# Designing a minibinder for Gloeobacter Glr1164

A phenylalanine on a helix of the Gloeobacter protein Glr1164 is the most distinctive residue of this site, with side chains from different binder helices meeting at its ring. Nearby, the target offers other aromatics, a strand edge and scattered acidic residues.

Target sequence: MNGELRSISTEDTSLIPRRQGVLECLRCHWPEIQSYGVKTIAVFGSTARDEARPDSDVDLLVEFEADARVTFYQFCDLQDYLESILRIRVDLGTFDSLRPRTAAKILKEAVYV

Starting minibinder, 72 residues: PVRPDSPFYRYLVIGMREAVLTKSREEVARELRHAASHPRGREFLEAFLRETADDDDPVMVELRSIVREVLA

This is the structural model for those sequences.
Amino acid sequence: MNGELRSISTEDTSLIPRRQGVLECLRCHWPEIQSYGVKTIAVFGSTARDEARPDSDVDLLVEFEADARVTFYQFCDLQDYLESILRIRVDLGTFDSLRPRTAAKILKEAVYV
Amino acid sequence: PVRPDSPFYRYLVIGMREAVLTKSREEVARELRHAASHPRGREFLEAFLRETADDDDPVMVELRSIVREVLA
Repeated sequence: MNGELRSISTEDTSLIPRRQGVLECLRCHWPEIQSYGVKTIAVFGSTARDEARPDSDVDLLVEFEADARVTFYQFCDLQDYLESILRIRVDLGTFDSLRPRTAAKILKEAVYV
Repeated sequence: PVRPDSPFYRYLVIGMREAVLTKSREEVARELRHAASHPRGREFLEAFLRETADDDDPVMVELRSIVREVLA
């Protein structure tokens, strides 16, 4: 919206809720995220519930475009990129790789960018 | 460290299993060598060997064989 979202460090969390900061950062960098072949990205876990501790990883889910043909290397690159813009460790997965037993809970809490 | 219950770990394990079932051993090894050239990819492959050491599923046995070759 206002052009740039700074990553939230553990020391800065008292002023901006982590969920809001993460969502704003992802929206701000959406064109580059899309360049990895990402069609959809969502936050889940403690960050989505706004219950993250300062040392929590940010849990993200992506869906790739059907023709993206993402390699393992590129998936690792995407995770590194997301960590670089958020300045928080990221645990990146895909919607279709969720464990069946937990998928409903995760999808219920997911917050889409 | 890579968490075996994480979405990241699961995505890559699912992809590796599918690759063994649909591609030649040489093609899988080439893809995994490329993945291992990324530090995060190498960390994942090392964790895979640790976390699956006791899994006797034939697909997993073959995967570990390939991963050991790649990491050697």

All structures here are modeled, and every verdict on binding is predicted from those models rather than measured.

At the start, the binder's first helix places Phe8 and Tyr11 against target Phe75, and Leu12 against that central ring, target Phe72. Its second helix covers target Phe72 and Tyr73, while its Arg3 and Arg40 form salt bridges. Each step modifies the baseline, meaning the best design so far, and substitutions carry forward only where stated.

## The aromatic patch and its polar rim

Step 1 makes M16Y, and predicted affinity falls. In the first helix, tyrosine rests against target Phe72 just as methionine did. Other contacts rearrange: binder Phe8 reaches target Phe72 but leaves Gln79, and binder Ile14 and Leu32 lose their packing. The stiffer ring may disturb its neighbors without adding much itself.

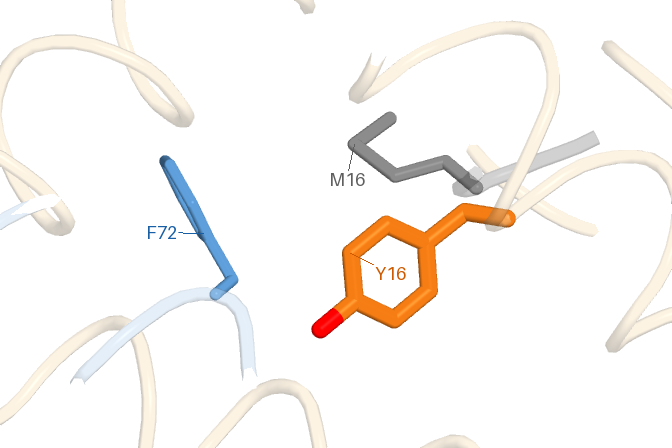
M16Y beside target Phe72, with the old side chain gray, the new one orange and the target blue. In every panel, a dashed line is a polar contact in that particular model; a bond that most other predictions lack is treated as absent in the text.

Step 2 combines L12F, I14V and H34E, and predicted affinity rises. Phe12 keeps the contact with target Phe72, now ring against ring, and Val14 still touches target Ser97. In the second helix, Glu34 retains target Tyr73 and adds Thr71, while binder Ser6 gains a hydrogen bond to target Asp91. Better aromatic packing is plausible, although the credit cannot be divided. All three substitutions enter the baseline.

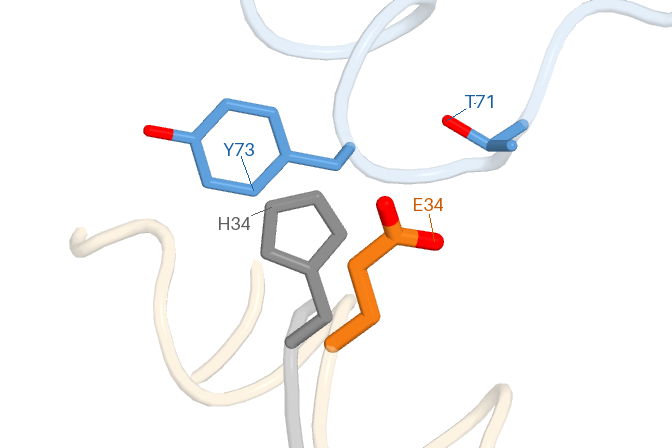
H34E with target Thr71 and Tyr73.

With P7D, Y11Q and H38N in step 3, predicted affinity falls sharply. The variant cannot be placed reliably, so only the old contacts offer clues. Pro7 lay against target Phe44 and Asp91, Tyr11 covered the aromatic patch, and His38 hydrogen-bonded to target Asp77 and Asp80. An acid beside an acid, a lost ring or a shorter polar side chain could each hurt.

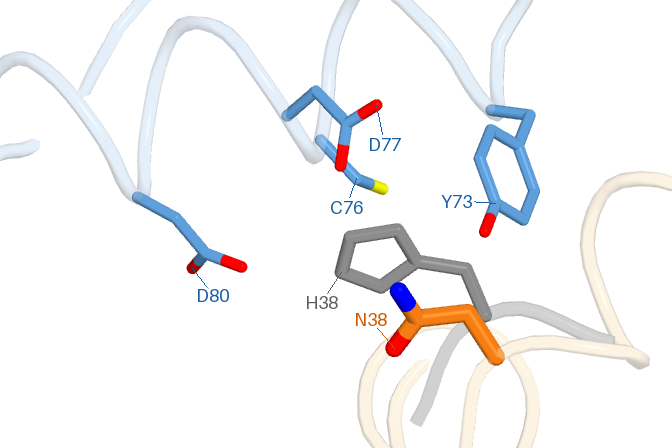
H38N laid onto the earlier design's pose, with target Tyr73, Cys76, Asp77 and Asp80.

Step 4 tries F12E alone, and predicted affinity is far lower. The binder shifts, leaving Glu12 against target Ser97 instead of Phe72, and binder Phe8 loses target Phe72 and Phe75. Burying a carboxylate against a nonpolar ring is costly, which probably drives the move. New salt bridges from binder Arg3 to target Asp57 and Asp59 do not compensate.

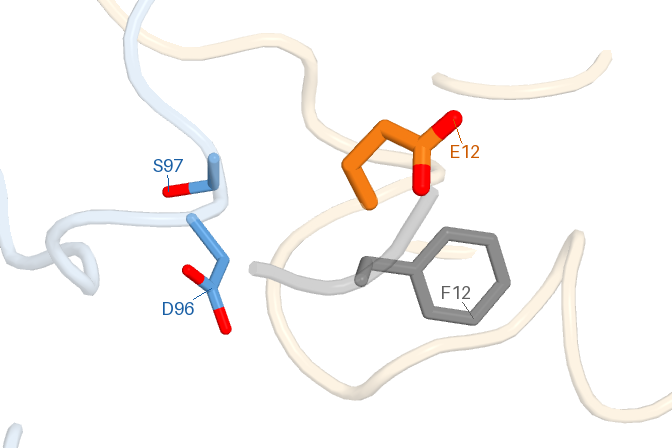
F12E with target Asp96 and Ser97, the old binder laid onto the new pose.

D5E, F12Y and R40K come together in step 5, where predicted affinity falls steeply. Position 5 still only grazes target Arg99, Tyr12 still meets target Phe72, and Lys40 preserves the salt bridges to target Asp80 and Glu83. Elsewhere, binder Tyr11 leaves target Phe72, and binder Phe8 loses a backbone hydrogen bond to target Asp91. The contacts identify no single culprit.

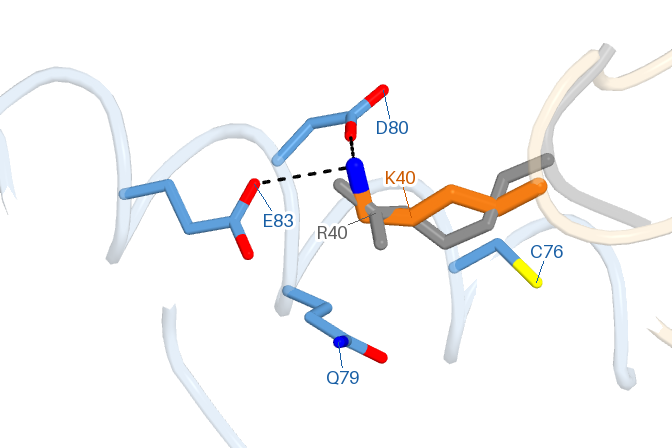
R40K among target Cys76, Gln79, Asp80 and Glu83.

## The strand edge and the helical flank

Step 6 introduces P7R in the first helix, and predicted affinity is much lower. Arginine keeps proline's packing against target Phe44 and Asp91 and even forms salt bridges with target Asp59 and Asp91. However, binder Ser6 loses its hydrogen bond, Tyr11 comes off target Phe72, and Val14 comes off target Ser97. Accommodating the long, charged side chain seems to cost more than the charge pairing returns.

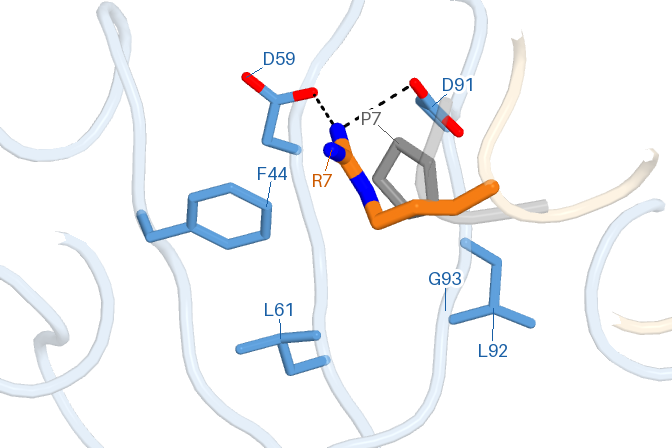
P7R with target Phe44, Asp59, Asp91 and Leu92.

In step 7, P4W, S6Y and P7K make predicted affinity fall a long way. No trustworthy binding geometry emerges. Previously, Pro4 made a backbone hydrogen bond to target Arg99, Ser6 bonded to target Asp91, and Pro7 packed beside it. This stretch may lack room for such enlarged side chains, but their separate effects are unknown.

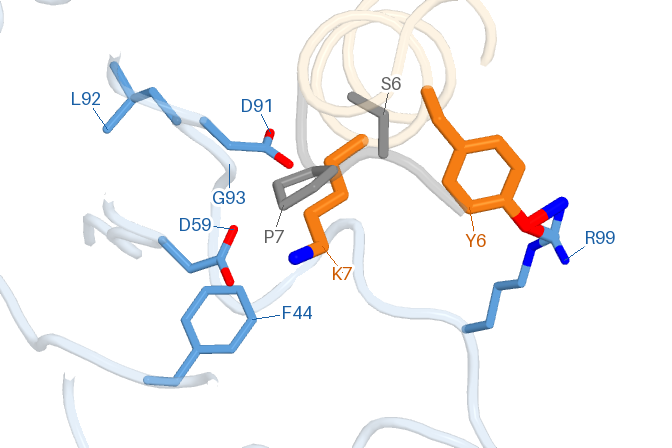
P7K and S6Y with target Phe44, Asp59, Asp91 and Arg99.

Step 8, E34L, leaves predicted affinity essentially unchanged, and the baseline keeps Glu34. On the second helix, leucine touches target Thr71 and Tyr73 as glutamate did. This suggests that the side chain's reach matters more here than its charge.

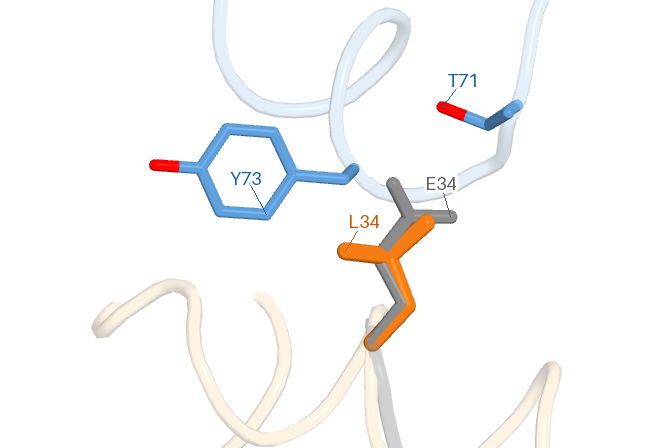
E34L beside target Thr71 and Tyr73.

After S6P in step 9, predicted affinity is far lower. Proline has no hydroxyl to replace serine's hydrogen bond to target Asp91 and makes no lasting contact. Neighboring Pro7 also loses target Phe44 and Asp91. Consecutive prolines restrict the backbone and may steer the entrance to the first helix away from the strand.

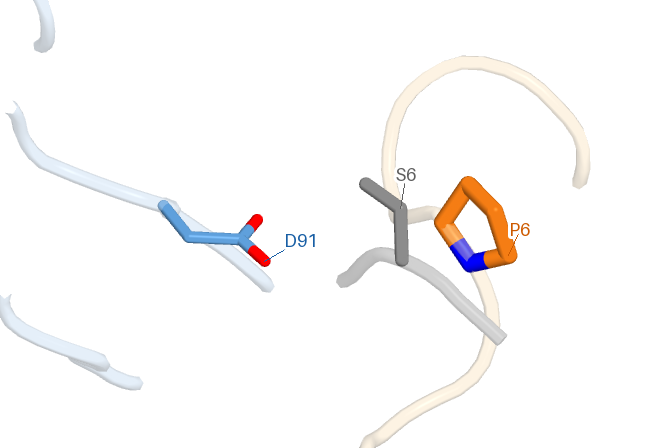
S6P next to target Asp91.

## The surface between target Phe75 and Thr94

Step 10 makes Y11R, and predicted affinity falls sharply. Tyrosine spanned target Phe72, Phe75 and Thr94, whereas arginine keeps only the threonine. Binder Phe8 also loses its backbone hydrogen bond to target Asp91. A flexible, charged chain appears to be a poor cover for this largely nonpolar surface.

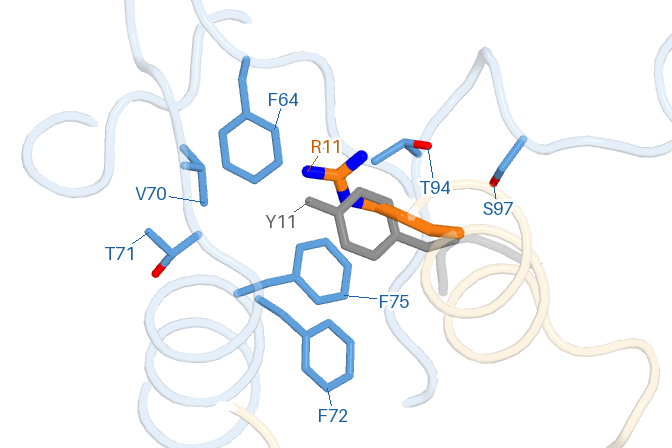
Y11R with target Phe72, Phe75, Thr94 and their neighbors.

Step 11 brings Y11L, E34D and F44M, and predicted affinity is much lower. Leu11 touches target Phe75, Thr94 and Ser97 but misses Phe72. The shorter Asp34 loses target Thr71 and Tyr73. In the binder's third helix, Met44 fails to hold the contact that its Phe44 made with target Phe72. Each substitution gives up some packing, so any could contribute.

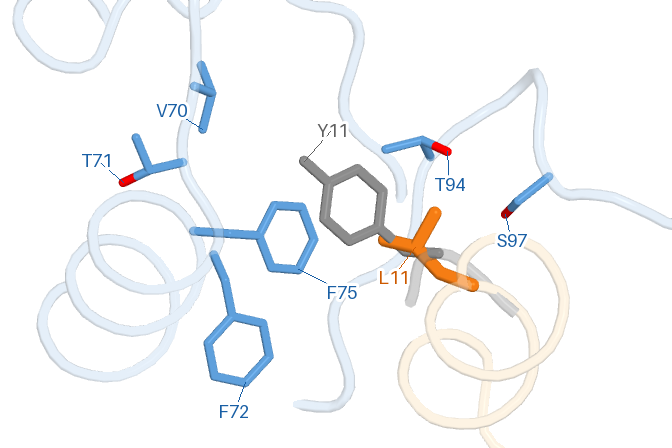
Y11L near target Phe72, Phe75, Thr94 and Ser97.

Step 12 makes Y11W, and predicted affinity is higher. Tryptophan meets the same target residues as tyrosine, Phe72, Phe75 and Thr94, and its broader ring probably covers them more fully. Binder Ser37 gains hydrogen bonds to target Tyr73, while binder His38 reaches target Phe72 and gives up its bonds to Asp77 and Asp80. As the only substitution, Trp11 earns the credit, and it joins the baseline.

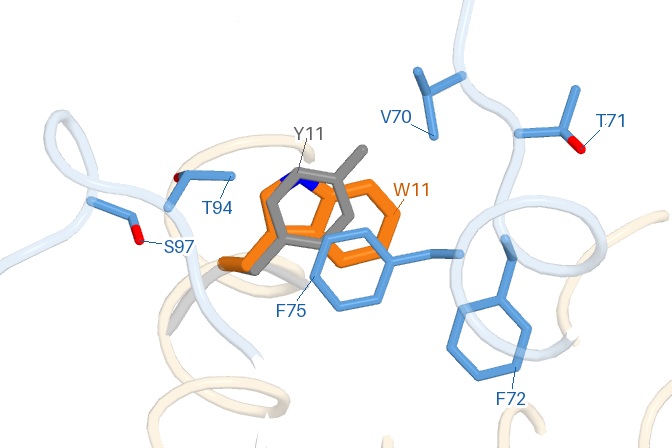
Y11W with target Phe72, Phe75, Thr94 and their neighbors.

## Around target Phe72 and the acidic edge

With R3H and A35I in step 13, predicted affinity falls steeply. In the N-terminal loop, His3 loses arginine's salt bridge to target Asp91. Ile35 touches target Phe72 as alanine did, but binder Phe8 and Phe12 both lose that ring. The branched side chain may crowd them out, although its effect is not isolated.

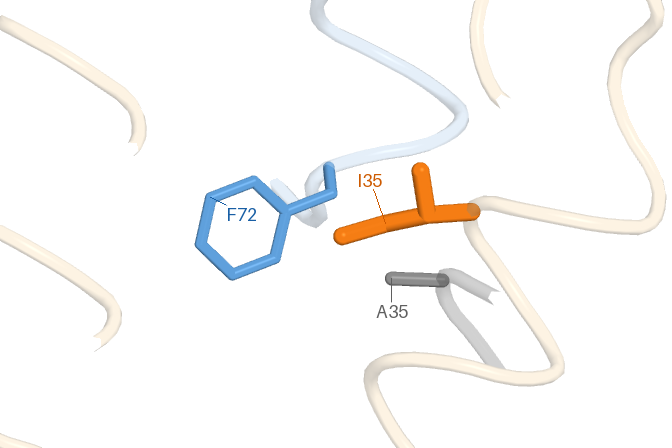
A35I against target Phe72.

Step 14 combines R3N, A35P and F44M, and predicted affinity holds about level, so the baseline stays. Asn3 also loses the salt bridge, but Pro35 and Met44 both keep contact with target Phe72, and binder Glu34 gains hydrogen bonds to target Thr71 and the Phe72 backbone. Either the bridge is dispensable here or the other changes offset its loss.

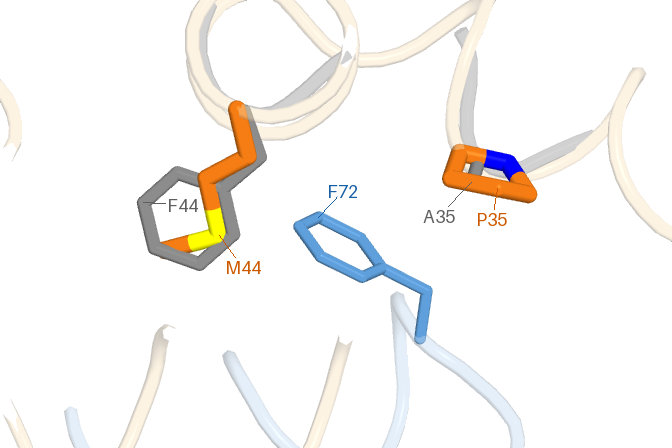
A35P and F44M around target Phe72.

Step 15 pairs P7L with M16Y, and predicted affinity rises. Leu7 keeps target Phe44 and Asp91, adds packing against target Leu92 and makes a backbone hydrogen bond to Asp91. Tyr16 merely brushes target Phe72, where methionine had no persistent contact. Binder Arg3 gains a salt bridge to target Asp57, and binder Ser6 loses its hydrogen bond. Leucine is the likelier contributor, since M16Y alone lowered predicted affinity, though on a different baseline. Both substitutions carry forward.

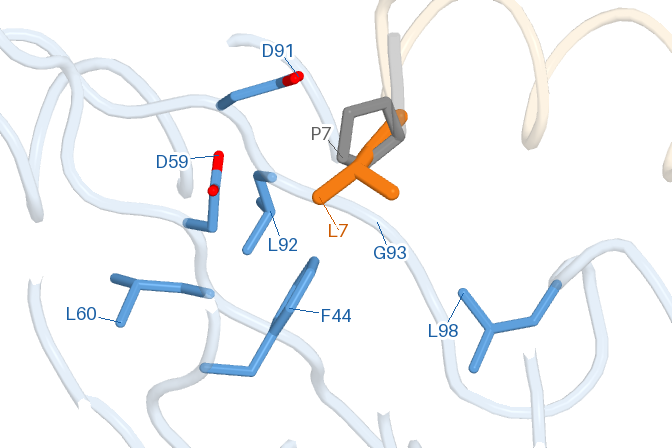
P7L with target Phe44, Asp91, Leu92 and nearby residues.

For F44A in step 16, predicted affinity is far lower. The binder's phenylalanine packed against target Phe72, which alanine hardly reaches. Binder Tyr16 now packs there, but Glu34 loses target Thr71 and Ser37 loses its backbone hydrogen bond to target Tyr73. The large side chain probably both covers the target and supports the binder's second helix.

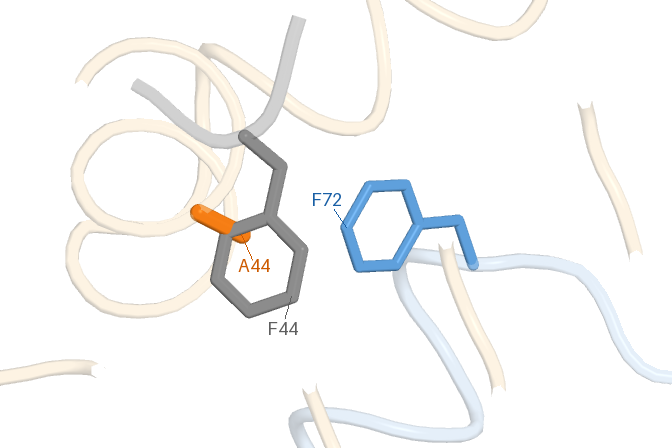
F44A beside target Phe72.

Step 17 tries R3P, and predicted affinity falls sharply. The salt bridge to target Asp57 disappears, and proline finds no stable partner. Farther away, binder Ser37 and His38 lose hydrogen bonding to target Tyr73. Because asparagine was tolerated here in step 14, lost charge may be only part of the explanation. Proline may also distort the loop, or the bridge may matter more in this baseline.

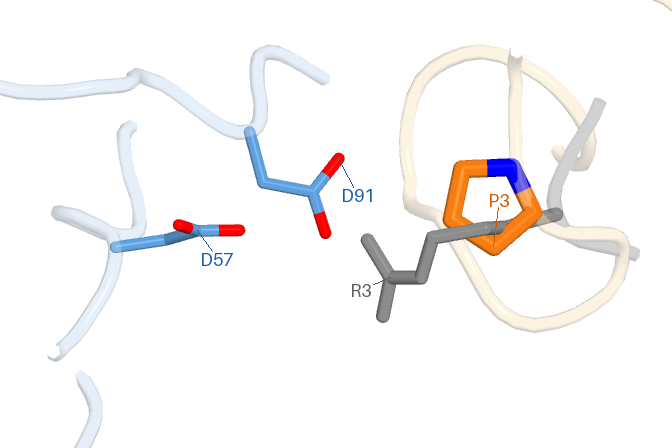
R3P with target Asp57 and Asp91.

## Positions in and behind the contact surface

G15N and V59A make up step 18, and predicted affinity is lower. Neither position, in the first and fourth helices respectively, holds a target contact before or after. Binder Arg40 does lose its packing against target Phe72, but the contacts explain little. Altered packing within the binder is one possibility.

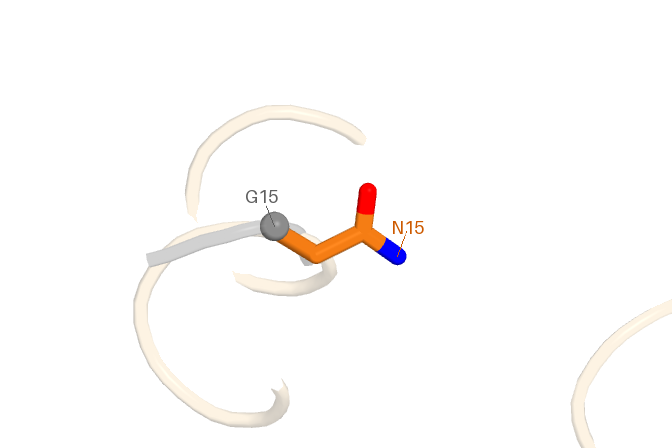
G15N, with no target residue close enough to be drawn.

Step 19 applies A29V, F44A and D56R, and predicted affinity falls. Binder positions 29 and 56 have no lasting target contact in either form. Ala44 again only skims target Phe72, while binder Tyr16 and Leu32 now pack against it. Step 16 makes F44A the likely cause, though it is unclear why the fall is smaller this time.

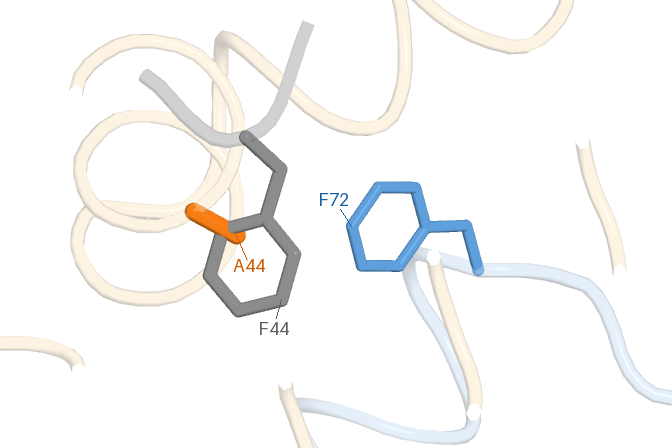
F44A and target Phe72 in the variant also carrying A29V and D56R.

## What this target wants from a binder

The best design comes from step 15 and carries P7L, Y11W, L12F, I14V, M16Y and H34E. Its predicted affinity is far higher than the starting design's, and its interface is modeled with confidence.

Final sequence: PVRPDSLFYRWFVVGYREAVLTKSREEVARELREAASHPRGREFLEAFLRETADDDDPVMVELRSIVREVLA

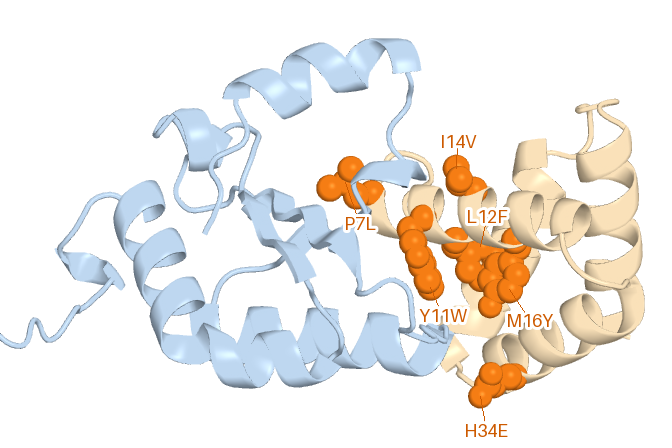
The final complex, with the target pale blue, the binder pale orange and side chains that differ from the start as orange spheres.

The predictions favor broad nonpolar coverage of target Phe72 and Phe75. Binder Phe8, Trp11, Phe12 and Phe44 supply it, with single substitutions supporting the importance of the last three. Tryptophan at position 11 is the clearest individual gain. A compact residue at binder position 35 appears to leave room for these rings, while position 34 accepts either glutamate or leucine.

Along the target strand, the models favor serine at binder position 6 and a nonpolar residue such as leucine at 7, with the backbone of Phe8 hydrogen-bonded to target Leu92. At the rim, the best design pairs Arg3 with target Asp57, Arg40 with target Asp80, and Ser37 with target Tyr73, although the separate worth of these polar contacts is less certain.

The predictions argue against charged residues at binder positions 7, 11 and 12, proline at 3 or 6, and alanine at 44. In these models, extra salt bridges do not make up for lost packing on the target's aromatic patch.